A phenylalanine with an aspartate as its next neighbour, on a helix lined with both hydrophobic and acidic side chains, was the landmark of this site. The target was an acyl carrier protein from Bacteroidota, and the binder was a 113-residue nanobody. Nothing was tested at the bench, so the structures and all effects on binding are computed predictions.

Target sequence: MERDELLEMAREEIFDKMHEFNYINNIEVIDDVREDSNLSSDLAMDIFDLLEVLMGIEEKMDIRIPDDVFGDKSVDELTVGIFVDMLYDWFKSK

Starting nanobody: QVQLQESGGGLVQAGGSLRLSCAASGNPLGISSFGWYRQAPGKEREFVAAIAYDGRTYYADSVKGRFTISRDNAKNTVYLQMNSLKPEDTAVYYCASRARLYWGQGTQVTVSS

In silico complex, binder last:
Amino acid sequence: MERDELLEMAREEIFDKMHEFNYINNIEVIDDVREDSNLSSDLAMDIFDLLEVLMGIEEKMDIRIPDDVFGDKSVDELTVGIFVDMLYDWFKSK
Amino acid sequence: QVQLQESGGGLVQAGGSLRLSCAASGNPLGISSFGWYRQAPGKEREFVAAIAYDGRTYYADSVKGRFTISRDNAKNTVYLQMNSLKPEDTAVYYCASRARLYWGQGTQVTVSS
């Protein structure tokens, strides 16, 4: 799997989770899930949202991502790009 | 459609314990993840704990080691065991499902010093 493929999978999972949340709660739709989007400040994600996105990726790839893949980083320290980079690095190291 | 109802809140002395329950209806627990949030007066609602459908758990640093989230899929119920309670744990506690798509109405927990 290439990084660009993982990036697109991650963008799709984030968009689907956050679009449904915003629609049901009558919050305006998120414009775009960019590589430079901050998961917290731009996309309003917390740790529970991040867990749901990770489980979506696990399901699509039929894998189990370790609980500590992001080390000590909090959600507000992750952009989409950093999120994908750290997952990709873990995936290549297996 | 998921509906969530919290129970088990109350008044407790500091150092005490409470167990909160979140009863879920509409067949929600099979593949759903659940979480607990809390909101103290004048503060924003904050994350407390989450449990995935496969049993993985996550905790806010402020409750790690004191609180335990669990689920009983046969009873469609999620639990929050709260030990070593502190006055700063005083809040309305909310159960949430599917990354905050569905919320209960909340149960008050008051910890007196």
């Amino acid at each position: 799997m290439e990084r660009d493929e993982l990036l697109e999978m991650a963008r799709e999972e984030i968009f689907d989770k956050m679009h449904e949340f915003n629609y049901i709660n009558n919050i305006e739709v998120i414009d775009d899930v960019r590589e430079d989007s901050n998961l917290s400040s731009d996309l309003a994600m917390d740790i529970f949202d991040l867990l749901e996105v990770l489980m979506g990726i696990e399901e699509k790839m039929d894998i189990r991502i370790p609980d500590d893949v992001f080390g000590d980083k909090s959600v507000d320290e992750l952009t989409v790009g950093i999120f994908v980079d750290m997952l990709y690095d873990w995936f290549k190291s297996k | 459609q998921v509906q969530l109802q919290e129970s088990g809140g109350g008044l407790v002395q500091a150092g005490g314990s409470l167990r909160l329950s979140c009863a879920a209806s509409g067949n929600p627990l099979g593949i759903s993840s659940f979480g607990w949030y809390r909101q103290a007066p004048g503060k924003e609602r904050e994350f407390v704990a989450a449990i995935a459908y496969d049993g993985r758990t996550y905790y806010a640093d402020s409750v790690k080691g004191r609180f335990t989230i669990s689920r009983d899929n046969a009873k469609n119920t999620v639990y929050l065991q709260m030990n070593s309670l502190k006055p700063e744990d005083t809040a309305v506690y909310y159960c949430a499902s599917r990354a905050r798509l569905y919320w209960g109405q909340g149960t008050q927990v008051t910890v007196s010093s």

Numbering runs sequentially along each chain, without an antibody scheme. In the starting model, that phenylalanine, the target's Phe48, lay against the binder's Ser33 in CDR1, Tyr37 in the framework and Ala50 in CDR2. CDR2 also covered the target's Leu51 and Met55 and reached Glu58, Arg64 and Asp67. CDR3 faced the target's Glu20, Phe21, Asp46 and Asp49. Each variant was built on the working design, the best one up to that point, and compared with it.

## Variant 1: two serines in CDR3

R98S with A99S probably improved binding, according to the model. The binder's Arg98 had formed a salt bridge with the target's Glu20, whereas Ser98 only grazed Phe48 and Glu52. Ala99 had rested against the target's Asp49, and Ser99 instead hydrogen-bonded to Glu52 through both backbone and side chain. Small polar groups may have suited this acidic spot, though neither change was tested alone. Both were carried forward.

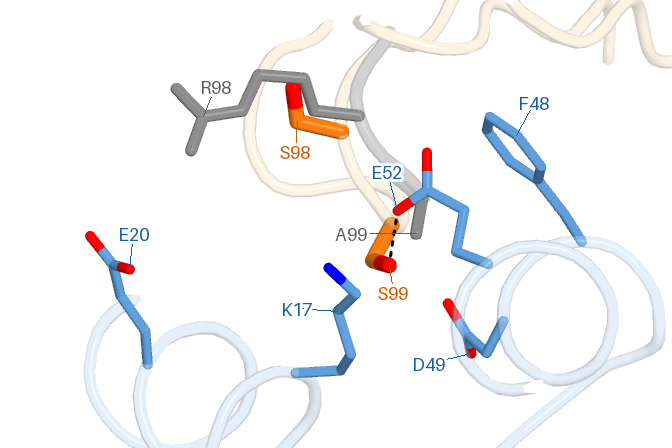
R98S and A99S near the target's Glu20, Asp49 and Glu52, with old side chains gray, new ones orange and target residues blue. The close-ups each come from a single predicted structure, whose polar contacts are dashed; the text follows the consensus of the predictions, so the two can differ.

## Variant 2: arginine at position 32

The bottom line on S32R was that predicted binding stayed about the same. The binder's Ser32, in CDR1, had no stable partner. Arginine reached the target's Glu13 and Glu59 with salt bridges and lay along Glu52 and Met55. Exposed ion pairs often gain little over contact with water, which may be why these did not help. The change was not kept.

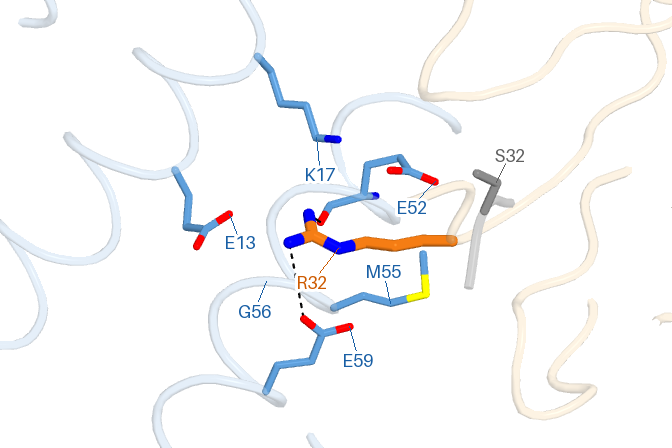
S32R with the target's Glu13, Glu52, Met55 and Glu59.

## Variant 3: positions 32, 52 and 54

The combination of S32R, A52L and D54S was classed as affinity-enhancing in the prediction. In CDR2, Ala52 had touched only the target's Met55, while leucine covered Leu51 as well. Asp54 had no lasting contact in the working design, and serine just brushed Met55, removing a negative charge near an acidic surface. The binder's Arg32 paired with Glu59, and its Arg56 gained a hydrogen bond to the target's Ile65 backbone.

Since S32R alone had been neutral, the CDR2 changes plausibly mattered, but their shares could not be separated. All three entered the working design.

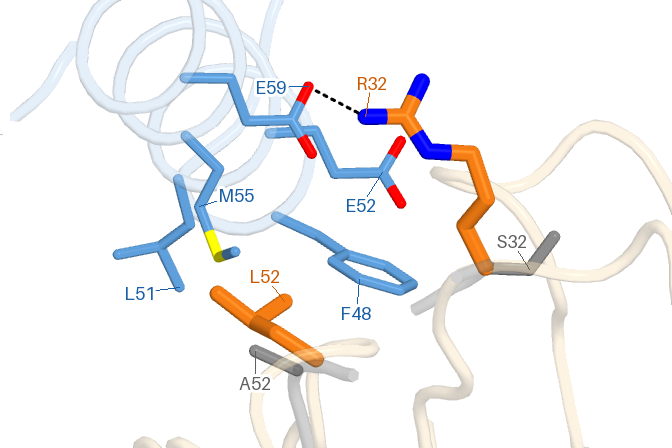
A52L and S32R with the target's Leu51, Met55 and Glu59.

## Variant 4: isoleucine at position 56

When R56I was introduced, predicted binding weakened sharply. The binder's Arg56, in CDR2, had bridged to the target's Glu58 and Asp67, hydrogen-bonded to the Ile65 backbone and lain against Arg64 despite their like charges. Isoleucine can supply neither the charge nor the hydrogen bond, and the variant could not be placed reliably on the target. Arg56 stayed.

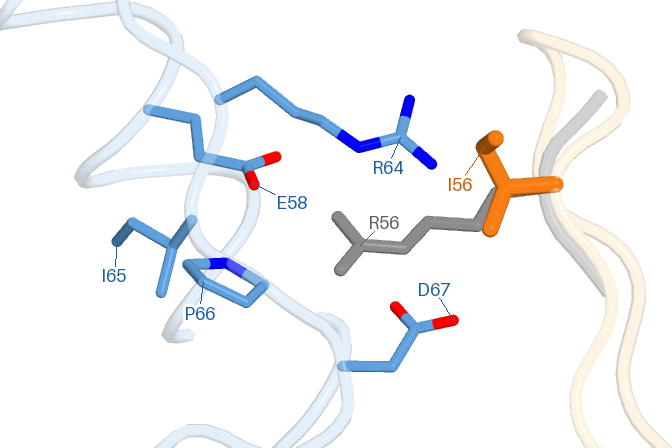
R56I laid onto the earlier design's pose, beside the target's Glu58, Arg64, Ile65 and Asp67.

## Variant 5: valine at position 50

With A50V, the binder appeared to hold the target more tightly in the model. Both alanine and valine at this CDR2 position sat against the target's Phe48, and the larger side chain may have fitted the ring more snugly. The contacts alone did not explain the gain, since the binder also lost those of Arg32 with Glu59, Ser33 with Glu52 and framework Phe47 with Phe48. Val50 was carried forward.

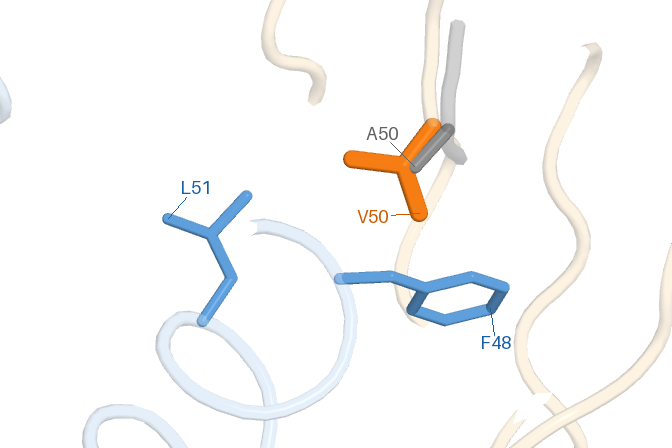
A50V beside the target's Phe48 and Leu51.

## Variant 6: isoleucine 56 alongside Val50

Applied to the updated binder, R56I was predicted to be detrimental. This time a pose was obtained, in which Ile56 merely skimmed the target's Arg64 and Asp67. Arginine's salt bridges and its bond to the Ile65 backbone were gone, suggesting that a short hydrocarbon had little to offer this polar patch. The change was dropped.

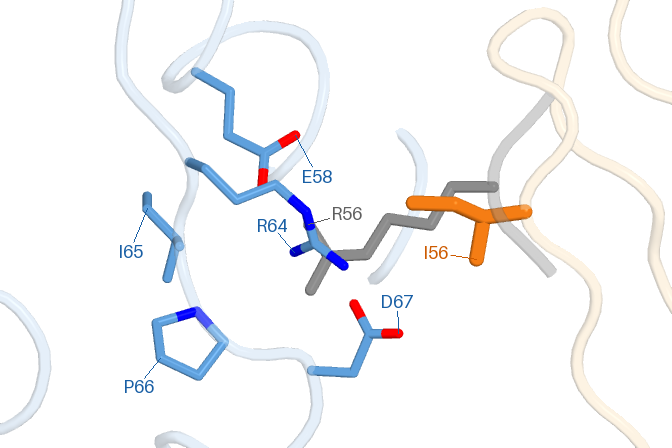
R56I with the target's Glu58, Arg64, Ile65 and Asp67.

## Variant 7: valine at position 33

S33V probably impaired binding, and by a wide predicted margin. The binder's Ser33 had touched the target's Phe48, and valine extended that contact to Glu52 and Met55. Elsewhere, the binder's Arg32 and Arg100 gained contacts, but Tyr53 lost its hold on the target's Glu59 and Arg56 came away from Arg64. A branched, nonpolar group may have crowded this spot or shielded Glu52 from water. Serine was retained.

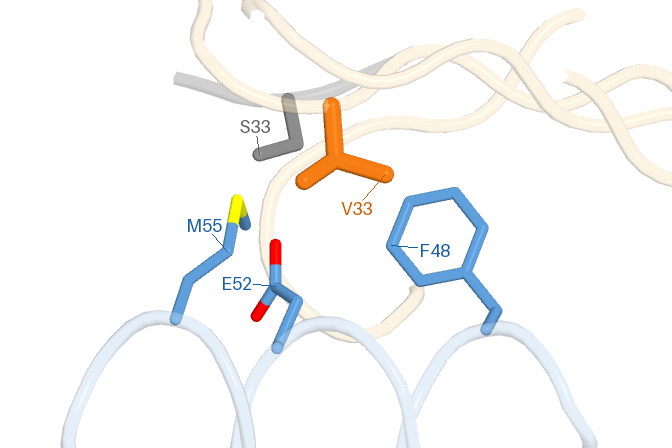
S33V among the target's Phe48, Glu52 and Met55.

## Variant 8: positions 33 and 34

For S33V with F34Y, the bottom line was much poorer predicted binding. Val33 again spread from the target's Phe48 onto Glu52 and Met55, while the binder's residue 34, also in CDR1, hardly met Phe48 as either phenylalanine or tyrosine. Added contacts from the binder's Arg32 and Arg100 did not compensate. The result resembled S33V alone, pointing to the valine, and neither change was kept.

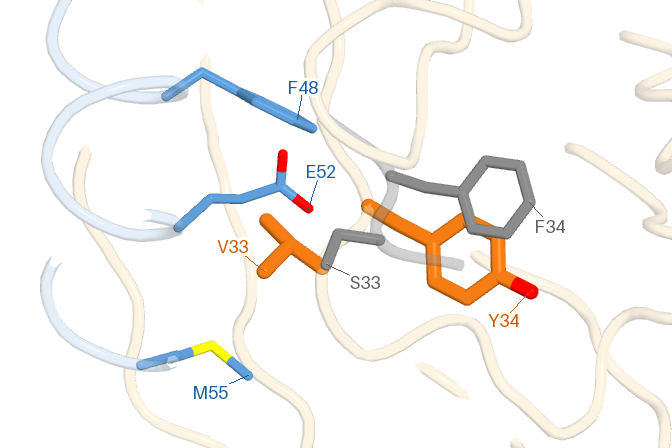
S33V and F34Y near the target's Phe48, Glu52 and Met55.

## Variant 9: positions 29, 34 and 56

The model put L29S, F34Y and R56I together in the affinity-reducing class. The binder's residue 29, in CDR1, had no regular partner before or after, and residue 34 remained at the fringe of the target's Phe48. Ile56 leaned on Asp67 without replacing arginine's polar bonds, and the binder's Ser99 lost a hydrogen bond it had been making to the target's Lys17. R56I, unfavorable by itself, was the likeliest cause. The variant was set aside.

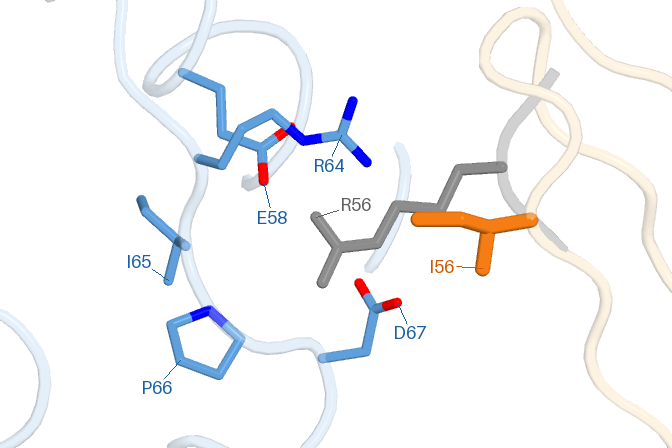
R56I facing the target's Glu58, Arg64, Ile65 and Asp67.

## Variant 10: positions 33, 34 and 56

Once S33V, F34Y and R56I were introduced together, the computed binding weakened. The binder shifted on the target, with Val33 against Phe48 and Met55, Tyr34 still marginal, and Ile56 against Asp67 and Asp68. The binder's Arg32 took over the salt bridge to Glu58 but came close to the like-charged Arg64, while Leu52 and Tyr53 left Met55. The shift may explain why the penalty was smaller than for S33V alone. Nothing was carried forward.

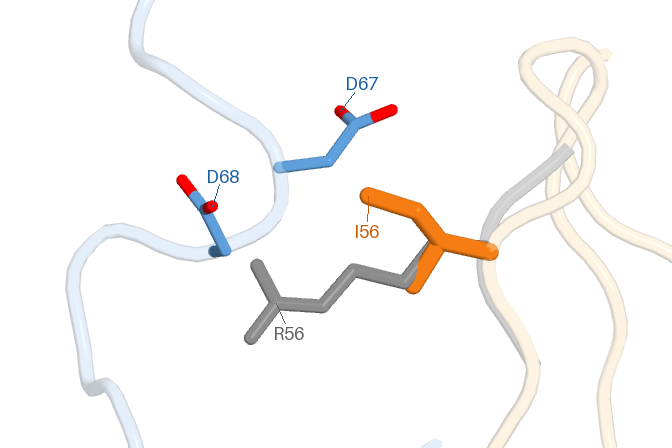
R56I near the target's Asp67 and Asp68, with the old binder laid onto the new pose.

## Variant 11: positions 54, 99 and 101

With S54V, S99E and L101M, the modelled binder appeared to hold the target less tightly. Val54 made fuller contact with the target's Met55 than serine had. Glu99 exchanged serine's hydrogen bonds to Lys17 and Glu52 for a salt bridge with Lys17 and contact with Phe21, but brought its charge near Glu20 and Glu52. Leu101 had nestled against the target's Glu20, Phe21 and Ile24, whereas methionine only brushed the first two. Repulsion or looser packing could each have been responsible, and the working design stood.

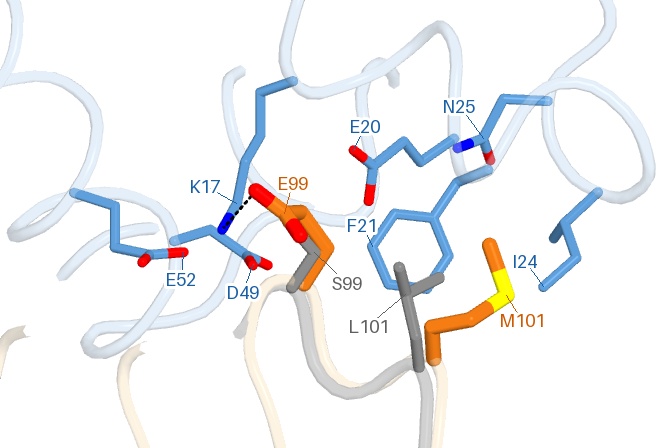
S99E and L101M with the target's Lys17, Glu20, Phe21, Ile24 and Glu52.

## Variant 12: positions 28 and 33

In this binder, P28V with S33V was predicted to be strongly detrimental. Residue 28, in CDR1, made no consistent contact as proline or valine. Val33 once more met the target's Phe48, Glu52 and Met55, and the binder's Arg100 lost contacts with Asp46 and the Ala44 backbone. S33V alone had been comparably costly, so the proline's removal need not have contributed. Both changes were discarded.

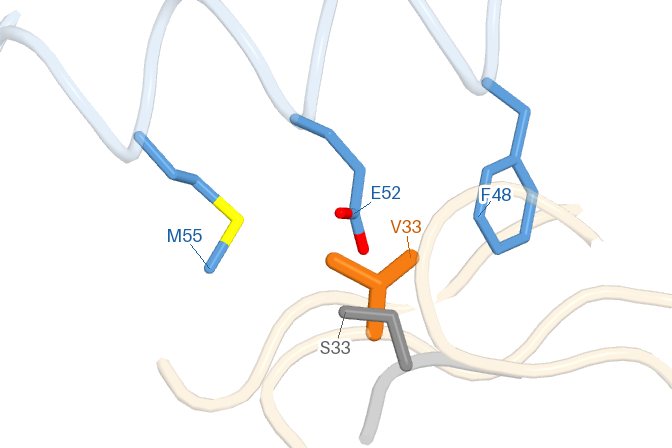
S33V against the target's Phe48, Glu52 and Met55.

## Variant 13: tyrosine at position 34

F34Y probably made no real difference to binding, the model suggested. Either ring only grazed the target's Phe48, and the added hydroxyl found no target partner. The binder's Arg32 regained its salt bridge with Glu59, to no evident benefit. This supported reading F34Y as a bystander in the earlier combinations. Phe34 remained.

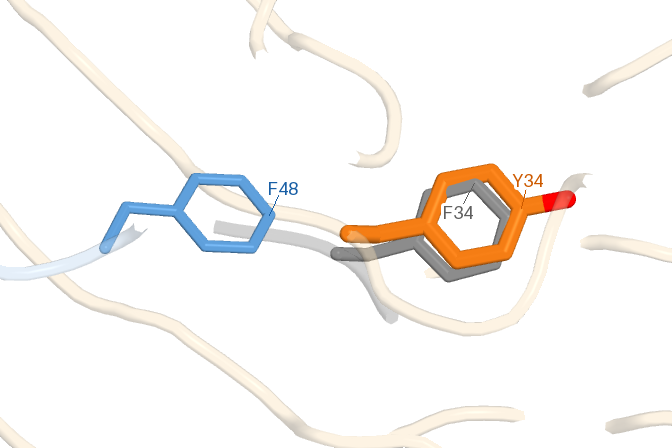
F34Y near the target's Phe48.

## Variant 14: positions 53, 100 and 101

The bottom line on Y53D, R100W and L101E was far poorer predicted binding. No dependable pose emerged, leaving only the old contacts as a guide. The binder's Tyr53 had lain on the target's Met55 and hydrogen-bonded to Glu59. Arg100 had paired with Asp46 and Asp49 and bonded to the Ala44 backbone, and Leu101 had covered Glu20, Phe21 and Ile24. Removing a cation while adding two carboxylates plausibly clashed with this acidic surface, though no single change could be blamed. None was kept.

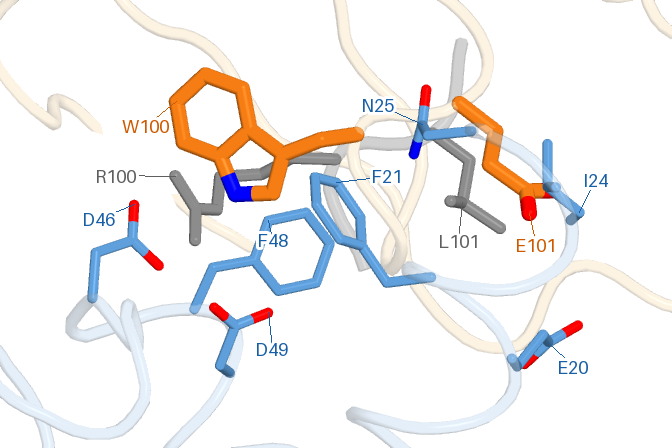
R100W and L101E laid onto the earlier design's pose, near the target's Glu20, Phe21, Asp46 and Asp49.

## Variant 15: arginine at position 53

Y53R was classed by the model as affinity-enhancing. Like tyrosine, arginine at this CDR2 position lay against the target's Met55, but it replaced the hydrogen bond to Glu59 with a salt bridge. A long aliphatic stem with a charged tip seemed well matched to a methionine beside a glutamate. The binder's Tyr37 also gained packing against the target's Asp46. Arg53 joined the working design.

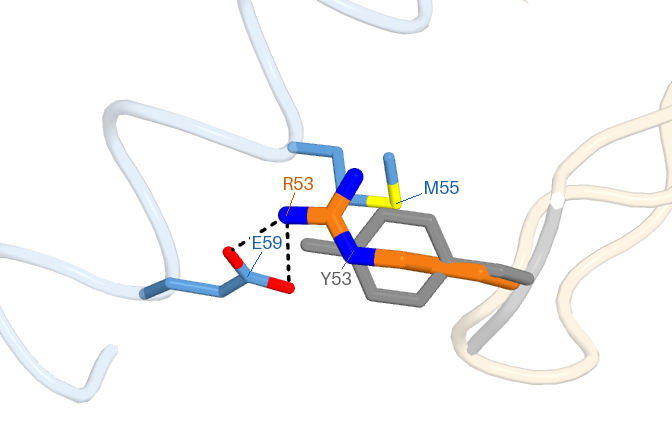
Y53R with the target's Met55 and Glu59.

## Variant 16: positions 33, 56 and 99

When S33F, R56G and S99T were introduced, predicted binding fell steeply. The model found no trustworthy arrangement for the complex. In the working design, the binder's Ser33 touched the target's Phe48 and now also hydrogen-bonded to Glu52, Arg56 held Glu58, Ile65 and Asp67, and Ser99 bonded to Lys17 and Glu52. This variant could not show which disturbance mattered most, and it was dropped.

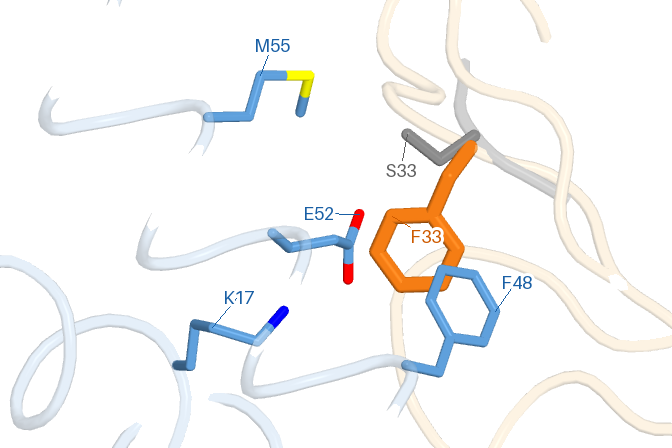
S33F laid onto the earlier design's pose, among the target's Lys17, Phe48, Glu52 and Met55.

## Variant 17: phenylalanine at position 33

With S33F alone, the binder appeared in the model to bind far less tightly. The ring touched the target's Phe48, Leu51, Glu52 and Met55 but gave up serine's hydrogen bond to Glu52. The binder's Leu52 and Arg53 lost Met55, and Arg53 also lost its salt bridge to Glu59. As with valine, more contact at position 33 came with a worse result, suggesting that bulk here disturbed the surrounding fit. Ser33 stayed.

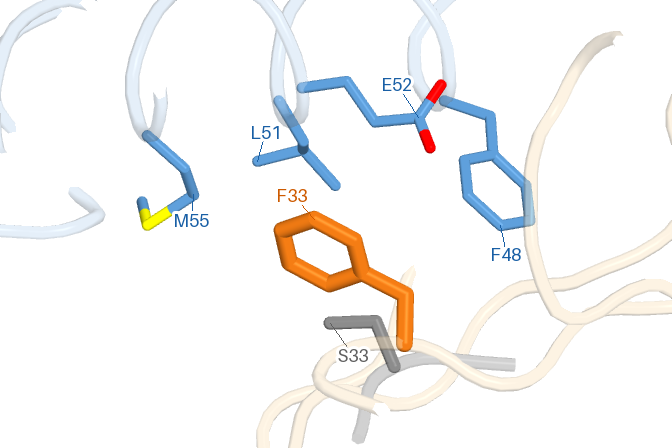
S33F with the target's Phe48, Leu51, Glu52 and Met55, the old binder laid onto the new pose.

## Variant 18: glycine at position 56

Applied by itself, R56G was predicted to be detrimental to binding. Glycine kept none of arginine's contacts with the target's Glu58, Arg64, Ile65 and Asp67. The binder's Ser54 settled on Met55, but Tyr37 lost packing on Asp46 and Ser98 lost a hydrogen bond to Glu52. Since glycine and isoleucine both fell short, the common cause was likely the missing arginine interactions. The change was not adopted.

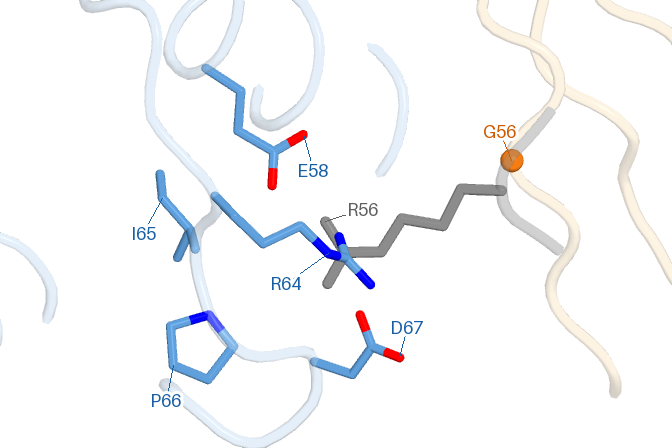
R56G opposite the target's Glu58, Arg64, Ile65 and Asp67.

## Variant 19: positions 56, 98 and 99

R56T, S98L and S99T probably impaired binding, with a large predicted loss. There was no credible pose to inspect. Threonine was presumably too short to replace the binder's Arg56, leucine could not reproduce Ser98's hydrogen bond to the target's Glu52, and Thr99 added a branch where serine had met Lys17 and Glu52. These effects were not separated, and the working design was unchanged.

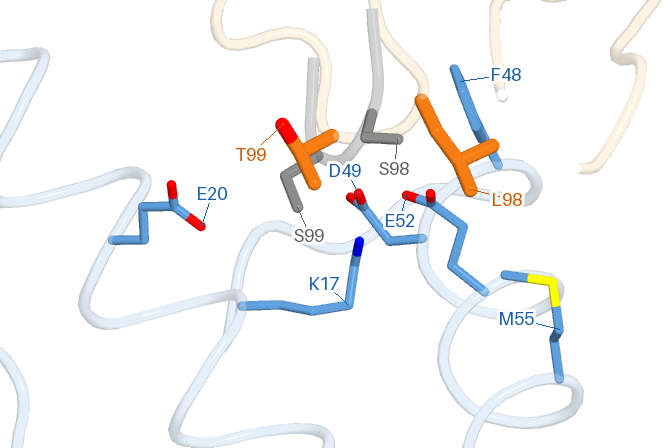
S98L and S99T laid onto the earlier design's pose, near the target's Lys17, Phe48, Asp49 and Glu52.

## The resulting design and its target

The best design overall was variant 15, carrying S32R, A50V, A52L, Y53R, D54S, R98S and A99S. It was predicted to bind far better than the starting nanobody, with a confidently modelled interface.

Final sequence: QVQLQESGGGLVQAGGSLRLSCAASGNPLGIRSFGWYRQAPGKEREFVAVILRSGRTYYADSVKGRFTISRDNAKNTVYLQMNSLKPEDTAVYYCASSSRLYWGQGTQVTVSS

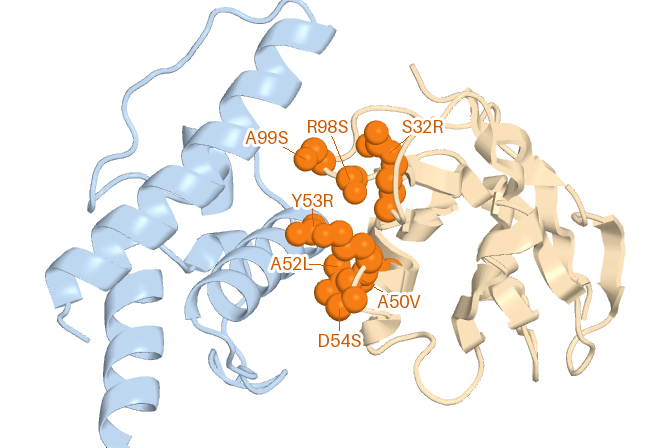
The whole final complex, with the target pale blue, the binder pale orange and side chains that differ from the start as orange spheres.

The predictions favored moderate hydrophobic side chains over the target's nonpolar patches: Val50 with framework Tyr37 at Phe48, Leu52 over Leu51 and Met55, and Leu101 against Phe21 and Ile24. The binder's Phe47 and Tyr58 extended this cover to the target's Ile47 and Leu51, respectively.

Around those patches, they favored arginines that combined packing with salt bridges: the binder's Arg53 at Glu59, Arg56 at Glu58 and Asp67, and Arg100 at Asp46 and Asp49, although Arg100 was never changed alone. Positive charge did not help everywhere, since Arg32 was neutral by itself and Arg98 was replaced in a favorable variant. Facing the target's Glu52, the preference was for small hydrogen-bonding residues, the serines at binder positions 33, 98 and 99.

The predictions most clearly disfavored enlarging the binder's Ser33 or giving up Arg56. With evidence only from combined changes, they also argued against new carboxylates at binder positions 53, 99 and 101, each of which faced an acidic residue on the target.